Reshaping a minibinder against a Bowmanella DUF306 protein

The binder in this study covered a methionine-rich loop on a DUF306 domain-containing protein from Bowmanella, along with part of a neighboring helix. The loop offered flexible, nonpolar side chains and backbone groups available for hydrogen bonding, while the helix mixed nonpolar residues with polar and acidic ones. All structures and outcomes described here were computed, and none was checked by experiment.

Target sequence: MAGVLLSVGLLGCAQTPEQAGEGDKAPQNTLSGQWQLVELMGHPIKAEKGPNLEFNEEGRVSGFAGCNRFFGDVEVKGLSIHFGQLGATMMACPDMQIESKFMQVLEKADNYSLGNDSLSLNKARMAPLARFERVKAD

Starting minibinder, 84 residues: GVERLEFRSFEEFRRFYEKNFREELKKIKDPEGKRYFRRRYRRNMRFLEKNKKKFPELARFFDPSPRTLSAERKGGRVILYVVN

Predicted starting complex, target first:
Amino acid sequence: MAGVLLSVGLLGCAQTPEQAGEGDKAPQNTLSGQWQLVELMGHPIKAEKGPNLEFNEEGRVSGFAGCNRFFGDVEVKGLSIHFGQLGATMMACPDMQIESKFMQVLEKADNYSLGNDSLSLNKARMAPLARFERVKAD
Amino acid sequence: GVERLEFRSFEEFRRFYEKNFREELKKIKDPEGKRYFRRRYRRNMRFLEKNKKKFPELARFFDPSPRTLSAERKGGRVILYVVN
Repeated sequence: MAGVLLSVGLLGCAQTPEQAGEGDKAPQNTLSGQWQLVELMGHPIKAEKGPNLEFNEEGRVSGFAGCNRFFGDVEVKGLSIHFGQLGATMMACPDMQIESKFMQVLEKADNYSLGNDSLSLNKARMAPLARFERVKAD
Repeated sequence: GVERLEFRSFEEFRRFYEKNFREELKKIKDPEGKRYFRRRYRRNMRFLEKNKKKFPELARFFDPSPRTLSAERKGGRVILYVVN
């Protein structure tokens, strides 16, 4: 019986394939990860001062809304997305209008478009409500 | 530096949270900004009251500063560590 050869030769090679896309070395084309807002309701946003968010693998979202940090649940089914009731910290800032619009976009979005390093949050088939770029891990 | 805020109960934290809301609201001059801020406060307060048994874990999510580092419960007290 080539049990040792079968466990090493056939199954062993399959456990570390060159194209293991779910590995830790290359980003997956997935919603999970960190995203920097670059456009909000058609207007460019400077990345250094703009909102950002992170989706985790457990259906939670958190991030920076422009002044306050926010958090909550997100439900994703296929290309549909729905943000639950979002909480946020309670600081006042000069940029309350950006935060207000950003949080409104999260409430309104019902679908998304996803590329390797790009994300759009959309409402129906209208122009995207928000565009993001993926933040590389450092 | 890091500031240490200590509350003996959820009720002490709630009073601090309400006081902070009133103070921050005064800094907003735009009527739309004020309306947004009041709406946010009401939603947050409802959530806090509904889930107060999960305190202090929830305190860090509703701290008035985006710089809260951590929260802990110690003998019925709640302690927040905040970057000021």

In the starting model, binder Phe37 lay against target Met90, Met91 and Ala92, and binder Tyr36 rested on the target helix. Binder Glu24, Arg40 and Asn44 made hydrogen bonds to the backbone of target Ala92, Leu86 and Ala88, respectively. Each trial altered the running best, initially this design, and was compared with it.

Trial 1. F37L/D63L/S65H gave a poorer predicted binder and was discarded. Binder Phe37, in the second helix, had covered target Met90 through Ala92, while the binder's loop residues Asp63 and Ser65 had only grazed the area around target Thr89. The variant could not be placed reliably on the target, so its contacts were unknown. Leucine may have filled the aromatic ring's space less well, but the loop substitutions could also have contributed.

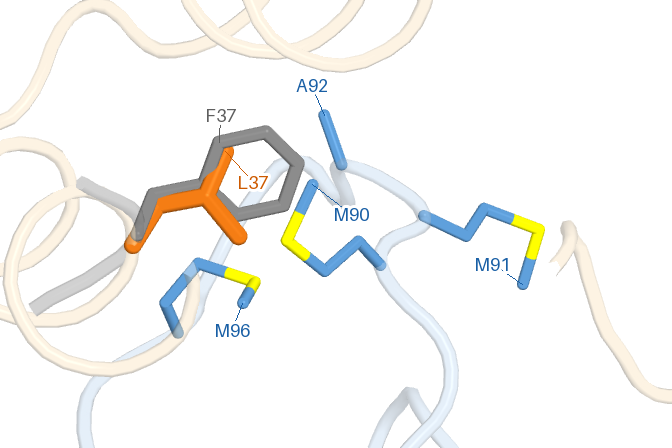
F37L beside target Met90, Met91, Ala92 and Met96, with the old side chain in gray, the new one in orange and target residues in blue. Only one of the repeated predictions is pictured each time, with dashes for its possible hydrogen bonds; the discussion ignores those that don't recur across predictions.

Trial 2. With F21I/F37L/P64I, predicted affinity fell sharply, and the starting design stayed in place. Binder Phe21 in the first helix and Pro64 in a loop had both brushed target Met90, which binder Phe37 contacted more fully. Again no dependable binding geometry emerged. Removing aromatic rings and a rigid proline together might have loosened the surface around that methionine.

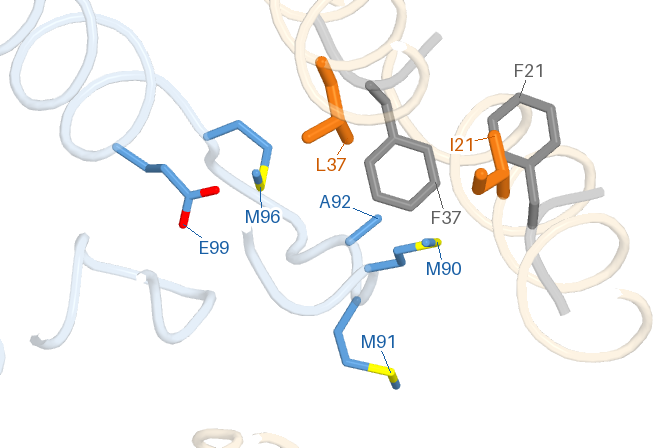
F37L and F21I with target Met90, Met91, Ala92, Met96 and Glu99.

Trial 3. F62L/P66Y was expected to reduce affinity and was not kept. Both positions lay in a binder loop, where Pro66 had leaned on target Met91 and Phe62 had no consistent partner on the target. The variant's placement was too uncertain to reveal new contacts. Proline restricts the backbone, so replacing it may have altered the loop's shape, although its effect was not separated from that of F62L.

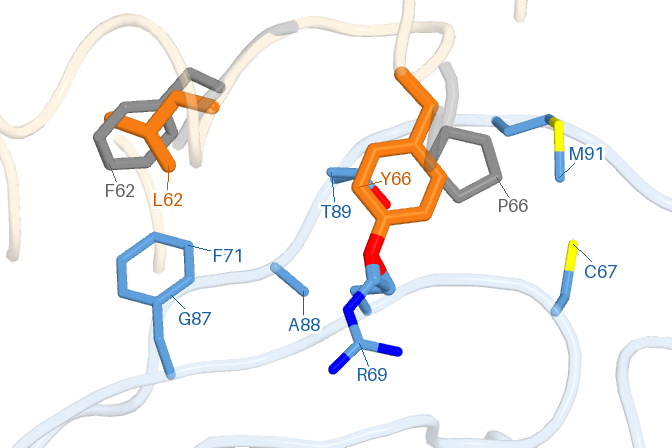
P66Y and F62L with nearby target residues, including Arg69, Phe71, Thr89 and Met91.

Trial 4. D63S produced a predicted gain and became the running best. In the binder loop, Ser63 made only glancing contact with target Thr89 and Met90, just as aspartate had, so the contacts did not explain the result. One possibility is that a small, neutral side chain was easier to accommodate at the edge of the interface, since shielding a charge from water is costly.

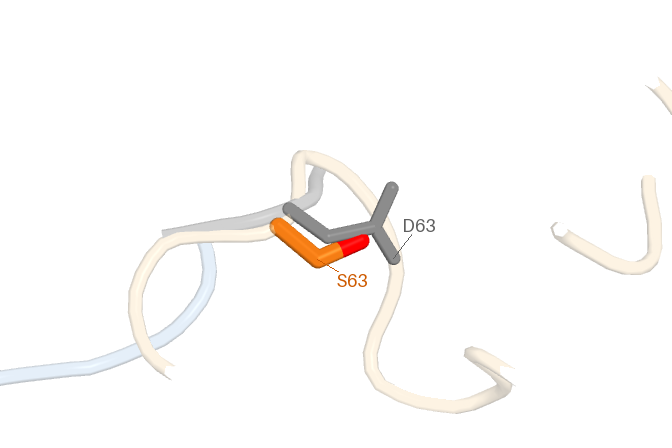
D63S, with no target residue close enough to be drawn.

Trial 5. E24A was expected to be a much weaker binder, so glutamate stayed. From the binder's first helix, Glu24 had lain against target Ala92 and formed a hydrogen bond with its backbone. Alanine only skimmed target Met90 and Ala92, and its methyl group cannot accept a hydrogen bond. Because this substitution came alone, it suggested that glutamate's reach and polar tip helped secure this end of the target loop.

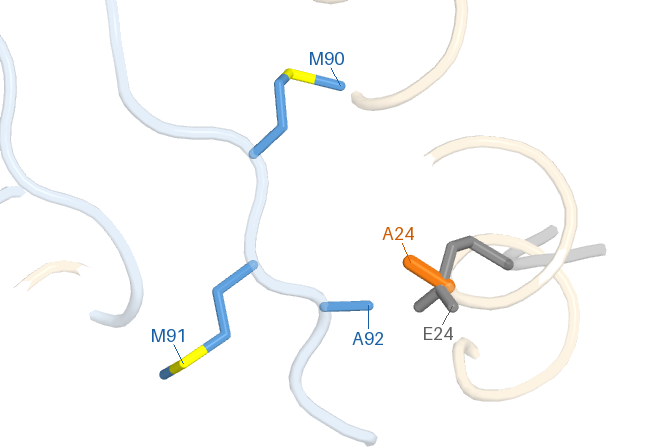
E24A beside target Met90, Met91 and Ala92.

Trial 6. F37Y caused a large predicted loss and was dropped. In the running best, binder Phe37 sat among target Met90, Met91 and Met96. Tyrosine exchanged the Met96 contact for one with Ala92 and added a hydrogen bond to the Met90 backbone, while binder Tyr41 also came against Met90. The hydroxyl may have pulled the ring out of a better nonpolar fit. An added hydrogen bond does not always repay the rearrangement needed to make it.

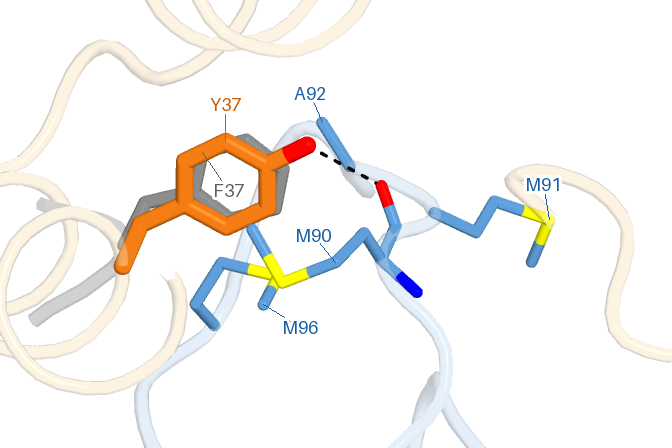
F37Y among target Met90, Met91, Ala92 and Met96.

Trial 7. Predicted affinity fell steeply with K27L/Y36N, leaving the running best unchanged. Binder position 27, in the first helix, contacted target Ala92 as either residue. In the second helix, Tyr36 had spanned target Met96, Glu99 and Ser100 and hydrogen-bonded to Glu99, whereas asparagine scarcely reached Ser100 and Gln104. Binder Phe37 also lost target Met96, and binder Arg40 changed partners. Removal of the tyrosine ring seemed the likelier cause, though it was not tested alone.

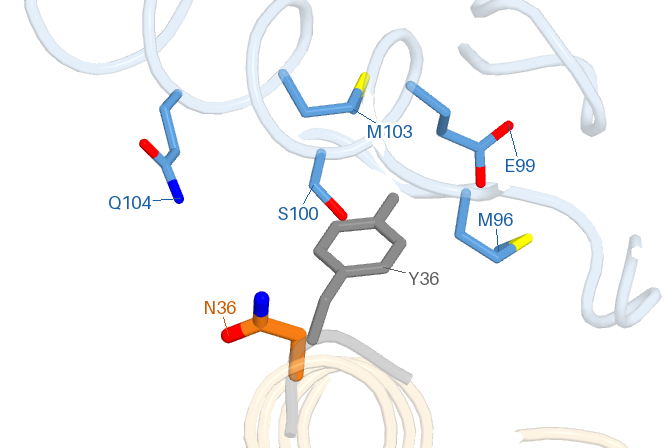
Y36N facing target Met96, Glu99, Ser100, Met103 and Gln104.

Trial 8. Y36F/F37Y/R39K, all in the second helix, made a far poorer predicted binder and was set aside. Binder Phe36 retained the ring's contacts and added target Met103, but could not hydrogen-bond to target Glu99. Binder Tyr37 again bonded to the target Met90 backbone and left Met96, and Lys39 lost arginine's faint contact with target Ser100. Since F37Y alone had brought a large predicted loss, this trial said little about the other substitutions.

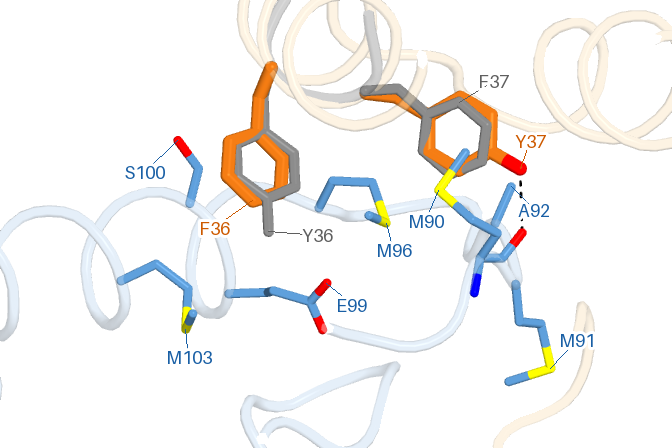
Y36F and F37Y with target residues including Met90, Met96, Glu99 and Met103.

Trial 9. F47L/F61S was expected to enhance affinity, and both substitutions joined D63S in the running best. In the binder's second helix, Leu47 settled against target Gln85, where phenylalanine had made no lasting contact. Ser61, in the third helix, preserved the contact with target Phe71. Elsewhere, binder Pro64 gained a backbone-to-backbone hydrogen bond with target Met90, binder Glu24 met target Met91, and binder Pro66 traded target Arg69 for Thr89. The smaller side chains may together have let the binder sit more snugly along the loop.

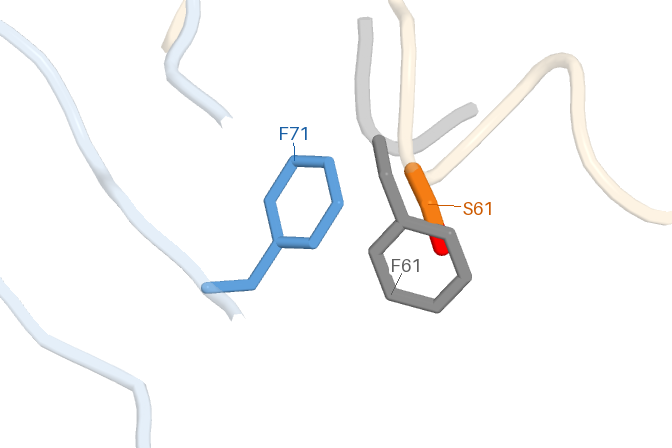
F61S next to target Phe71.

Trial 10. Predicted affinity rose with Y17W/F21Y/R40A, which was carried forward. In the binder's first helix, Trp17 maintained contact with target Met90, and Tyr21 remained at its fringe. In the second helix, Ala40 still touched Met90 but gave up arginine's hydrogen bond to the target Leu86 backbone and its salt bridge with Glu107. Binder Tyr36 gained target Met103 and binder Arg43 gained target Gln85, while binder Glu24 and Ser61 lost their packing against target Ala92 and Phe71, respectively. A better nonpolar fit around Met90 may have outweighed these losses, but no single substitution could be credited.

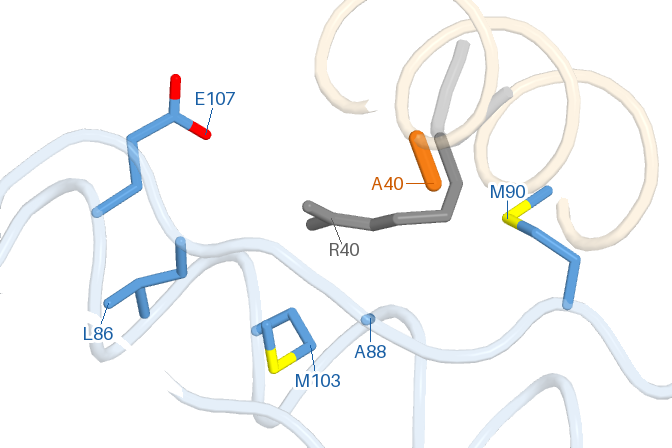
R40A with target Leu86, Ala88, Met90, Met103 and Glu107.

Trial 11. R43E/N44E/A59L led to a large predicted loss and was not retained. Binder Arg43 and Asn44, in the second helix, had hydrogen-bonded to the backbone of target Leu86 and Ala88, while Ala59 in the third helix had no stable contact. The model offered no trustworthy arrangement for the variant. Charged glutamate cannot donate a hydrogen bond through its side chain, so it plausibly suited the loop's backbone carbonyls poorly, although A59L could also have mattered.

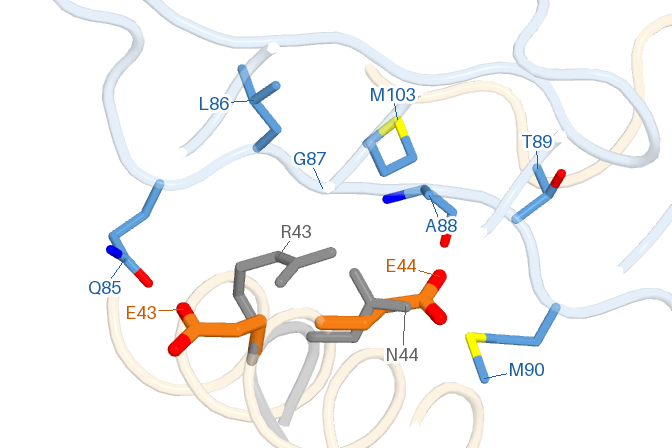
N44E and R43E, laid onto the earlier design's pose, near target Gln85 through Met90 and Met103.

Trial 12. E32Y/F37T/R43T was expected to be a weaker binder, and the running best stood. Along the binder's second helix, Tyr32 turned a marginal contact with target Ser100 into a fuller one and hydrogen-bonded to Gln104. However, Thr37 hardly reached target Met90 and Met96, and Thr43 lost arginine's bond to the target Leu86 backbone. Binder Tyr41 gained contact with Met90 as Ala40 lost it. The additions on the target helix apparently could not offset the shorter side chains facing the loop.

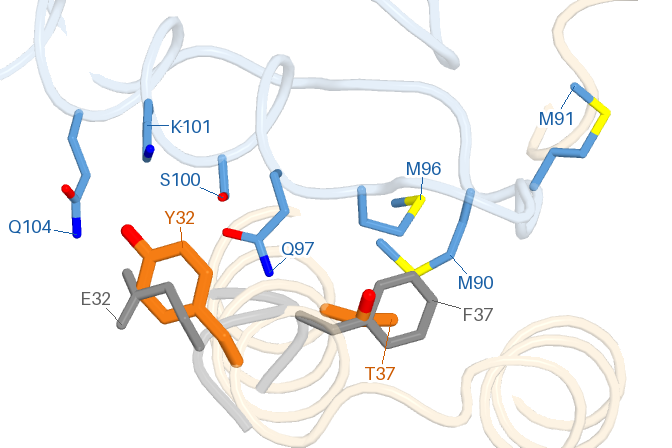
F37T and E32Y with target residues including Met90, Met96, Ser100 and Gln104.

Trial 13. E24D/D30P lowered predicted affinity and was discarded. Binder Asp24 preserved the hydrogen bond to the target Ala92 backbone, but the shorter side chain rested on Ala92 instead of Met91. In a binder loop, Asp30 had hydrogen-bonded to target Gln97, whereas proline merely brushed target Pro94. Binder Arg43 also slipped away from target Gln85. Either the reduced reach or the lost polar contact could have accounted for the outcome.

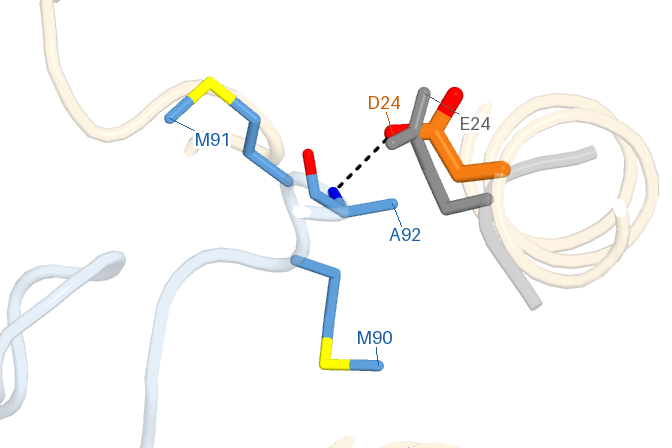
E24D beside target Met90, Met91 and Ala92.

Trial 14. F37W yielded a much poorer predicted binder, so phenylalanine remained. Tryptophan kept the contacts with target Met90, Met91 and Met96 and added Ala92. Around it, binder Ala40 lost Met90, binder Tyr41 gained it, and binder Arg46 formed a hydrogen bond with target Gln85. These contacts did not by themselves explain the loss. As with tyrosine, the larger ring may have disturbed a site that phenylalanine already filled well.

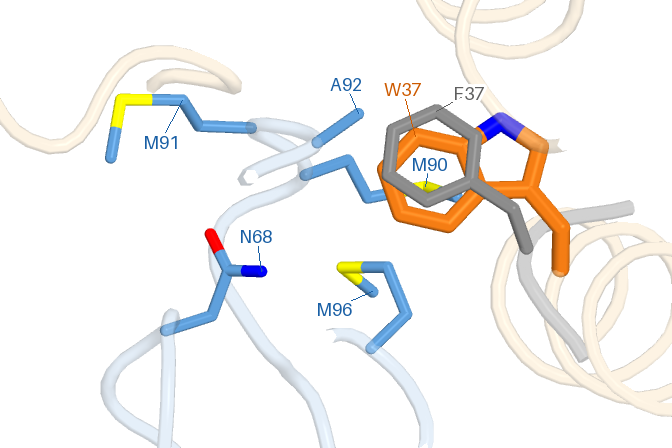
F37W among target Asn68, Met90, Met91, Ala92 and Met96.

Trial 15. L47E was expected to reduce affinity greatly and was dropped. Binder Leu47 had lain against target Gln85, but glutamate found no persistent partner. Although glutamine has a polar tip, its methylene groups offer a surface for nonpolar packing. Leucine probably used that surface, whereas a charged replacement would tend to favor water.

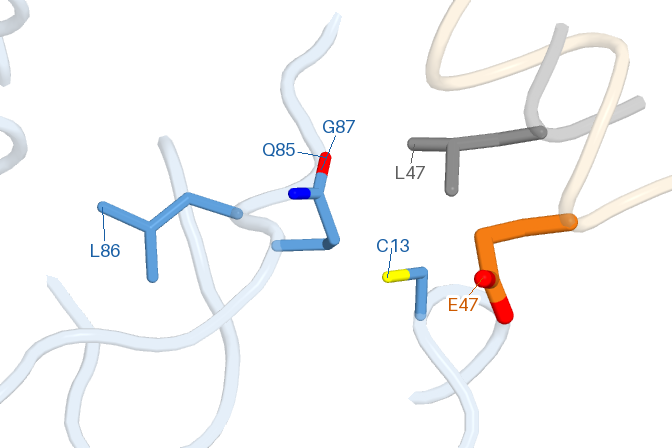
L47E near target Cys13, Gln85, Leu86 and Gly87.

Trial 16. With E24D/Y41F/F62H, predicted affinity fell far below that of the running best, which was retained. Binder Glu24 had engaged target Met91 and the Ala92 backbone, binder Tyr41 had lightly touched target Met90, and the binder's loop residue Phe62 had by now come to rest on target Phe71. No reliable complex was obtained for the variant. A shorter acid and a more polar ring might each have weakened a contact, but the substitutions could not be disentangled.

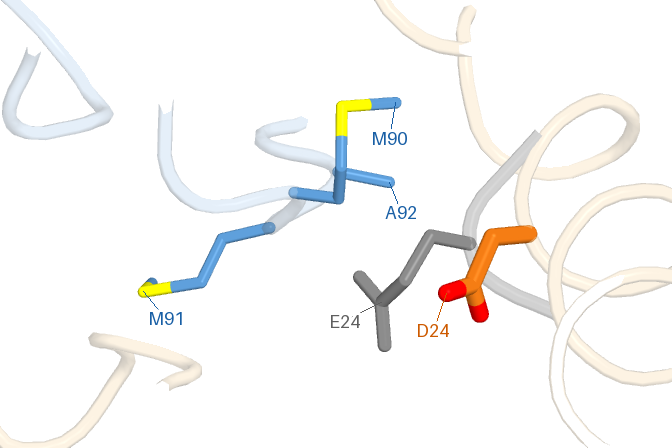
E24D with target Met90, Met91 and Ala92.

The overall best was the design from trial 10, carrying Y17W/F21Y/R40A/F47L/F61S/D63S. It was a far better predicted binder than the starting design, and its interface was modelled with confidence.

Final sequence: GVERLEFRSFEEFRRFWEKNYREELKKIKDPEGKRYFRRAYRRNMRLLEKNKKKFPELARSFSPSPRTLSAERKGGRVILYVVN

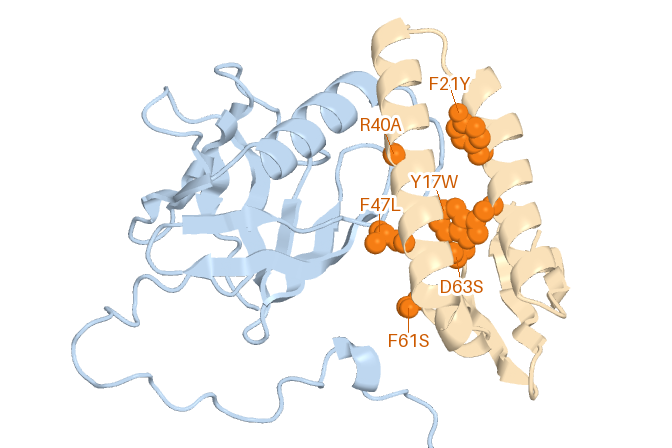
The whole final complex, with the target in pale blue, the binder in pale orange and side chains that differ from the start as orange spheres.

The predictions favored a binder that fitted nonpolar side chains around the target's methionines. Binder position 37 did best as phenylalanine, against target Met90, Met91 and Met96, with binder Trp17 and Ala40 also bordering Met90. Binder Tyr36 supplied a ring to cover the target helix and a hydroxyl for target Glu99. Toward the edges, the models preferred leucine to glutamate at binder position 47, facing target Gln85, and serine to aspartate at position 63.

They also favored hydrogen bonds along the target loop's backbone: from binder Glu24 to Ala92, Arg43 to Leu86, Asn44 to Ala88, and Asn20 and the Pro64 backbone to Met90. Of these binder residues, only Glu24 was tested alone, and the retained substitutions other than D63S were supported only in groups. On this evidence, the changes to avoid were enlarging the ring at binder position 37, trimming Glu24 to alanine and placing an acid at 47. Less certainly, the predictions disfavored small side chains at 36 or 37 and acids at 43 and 44.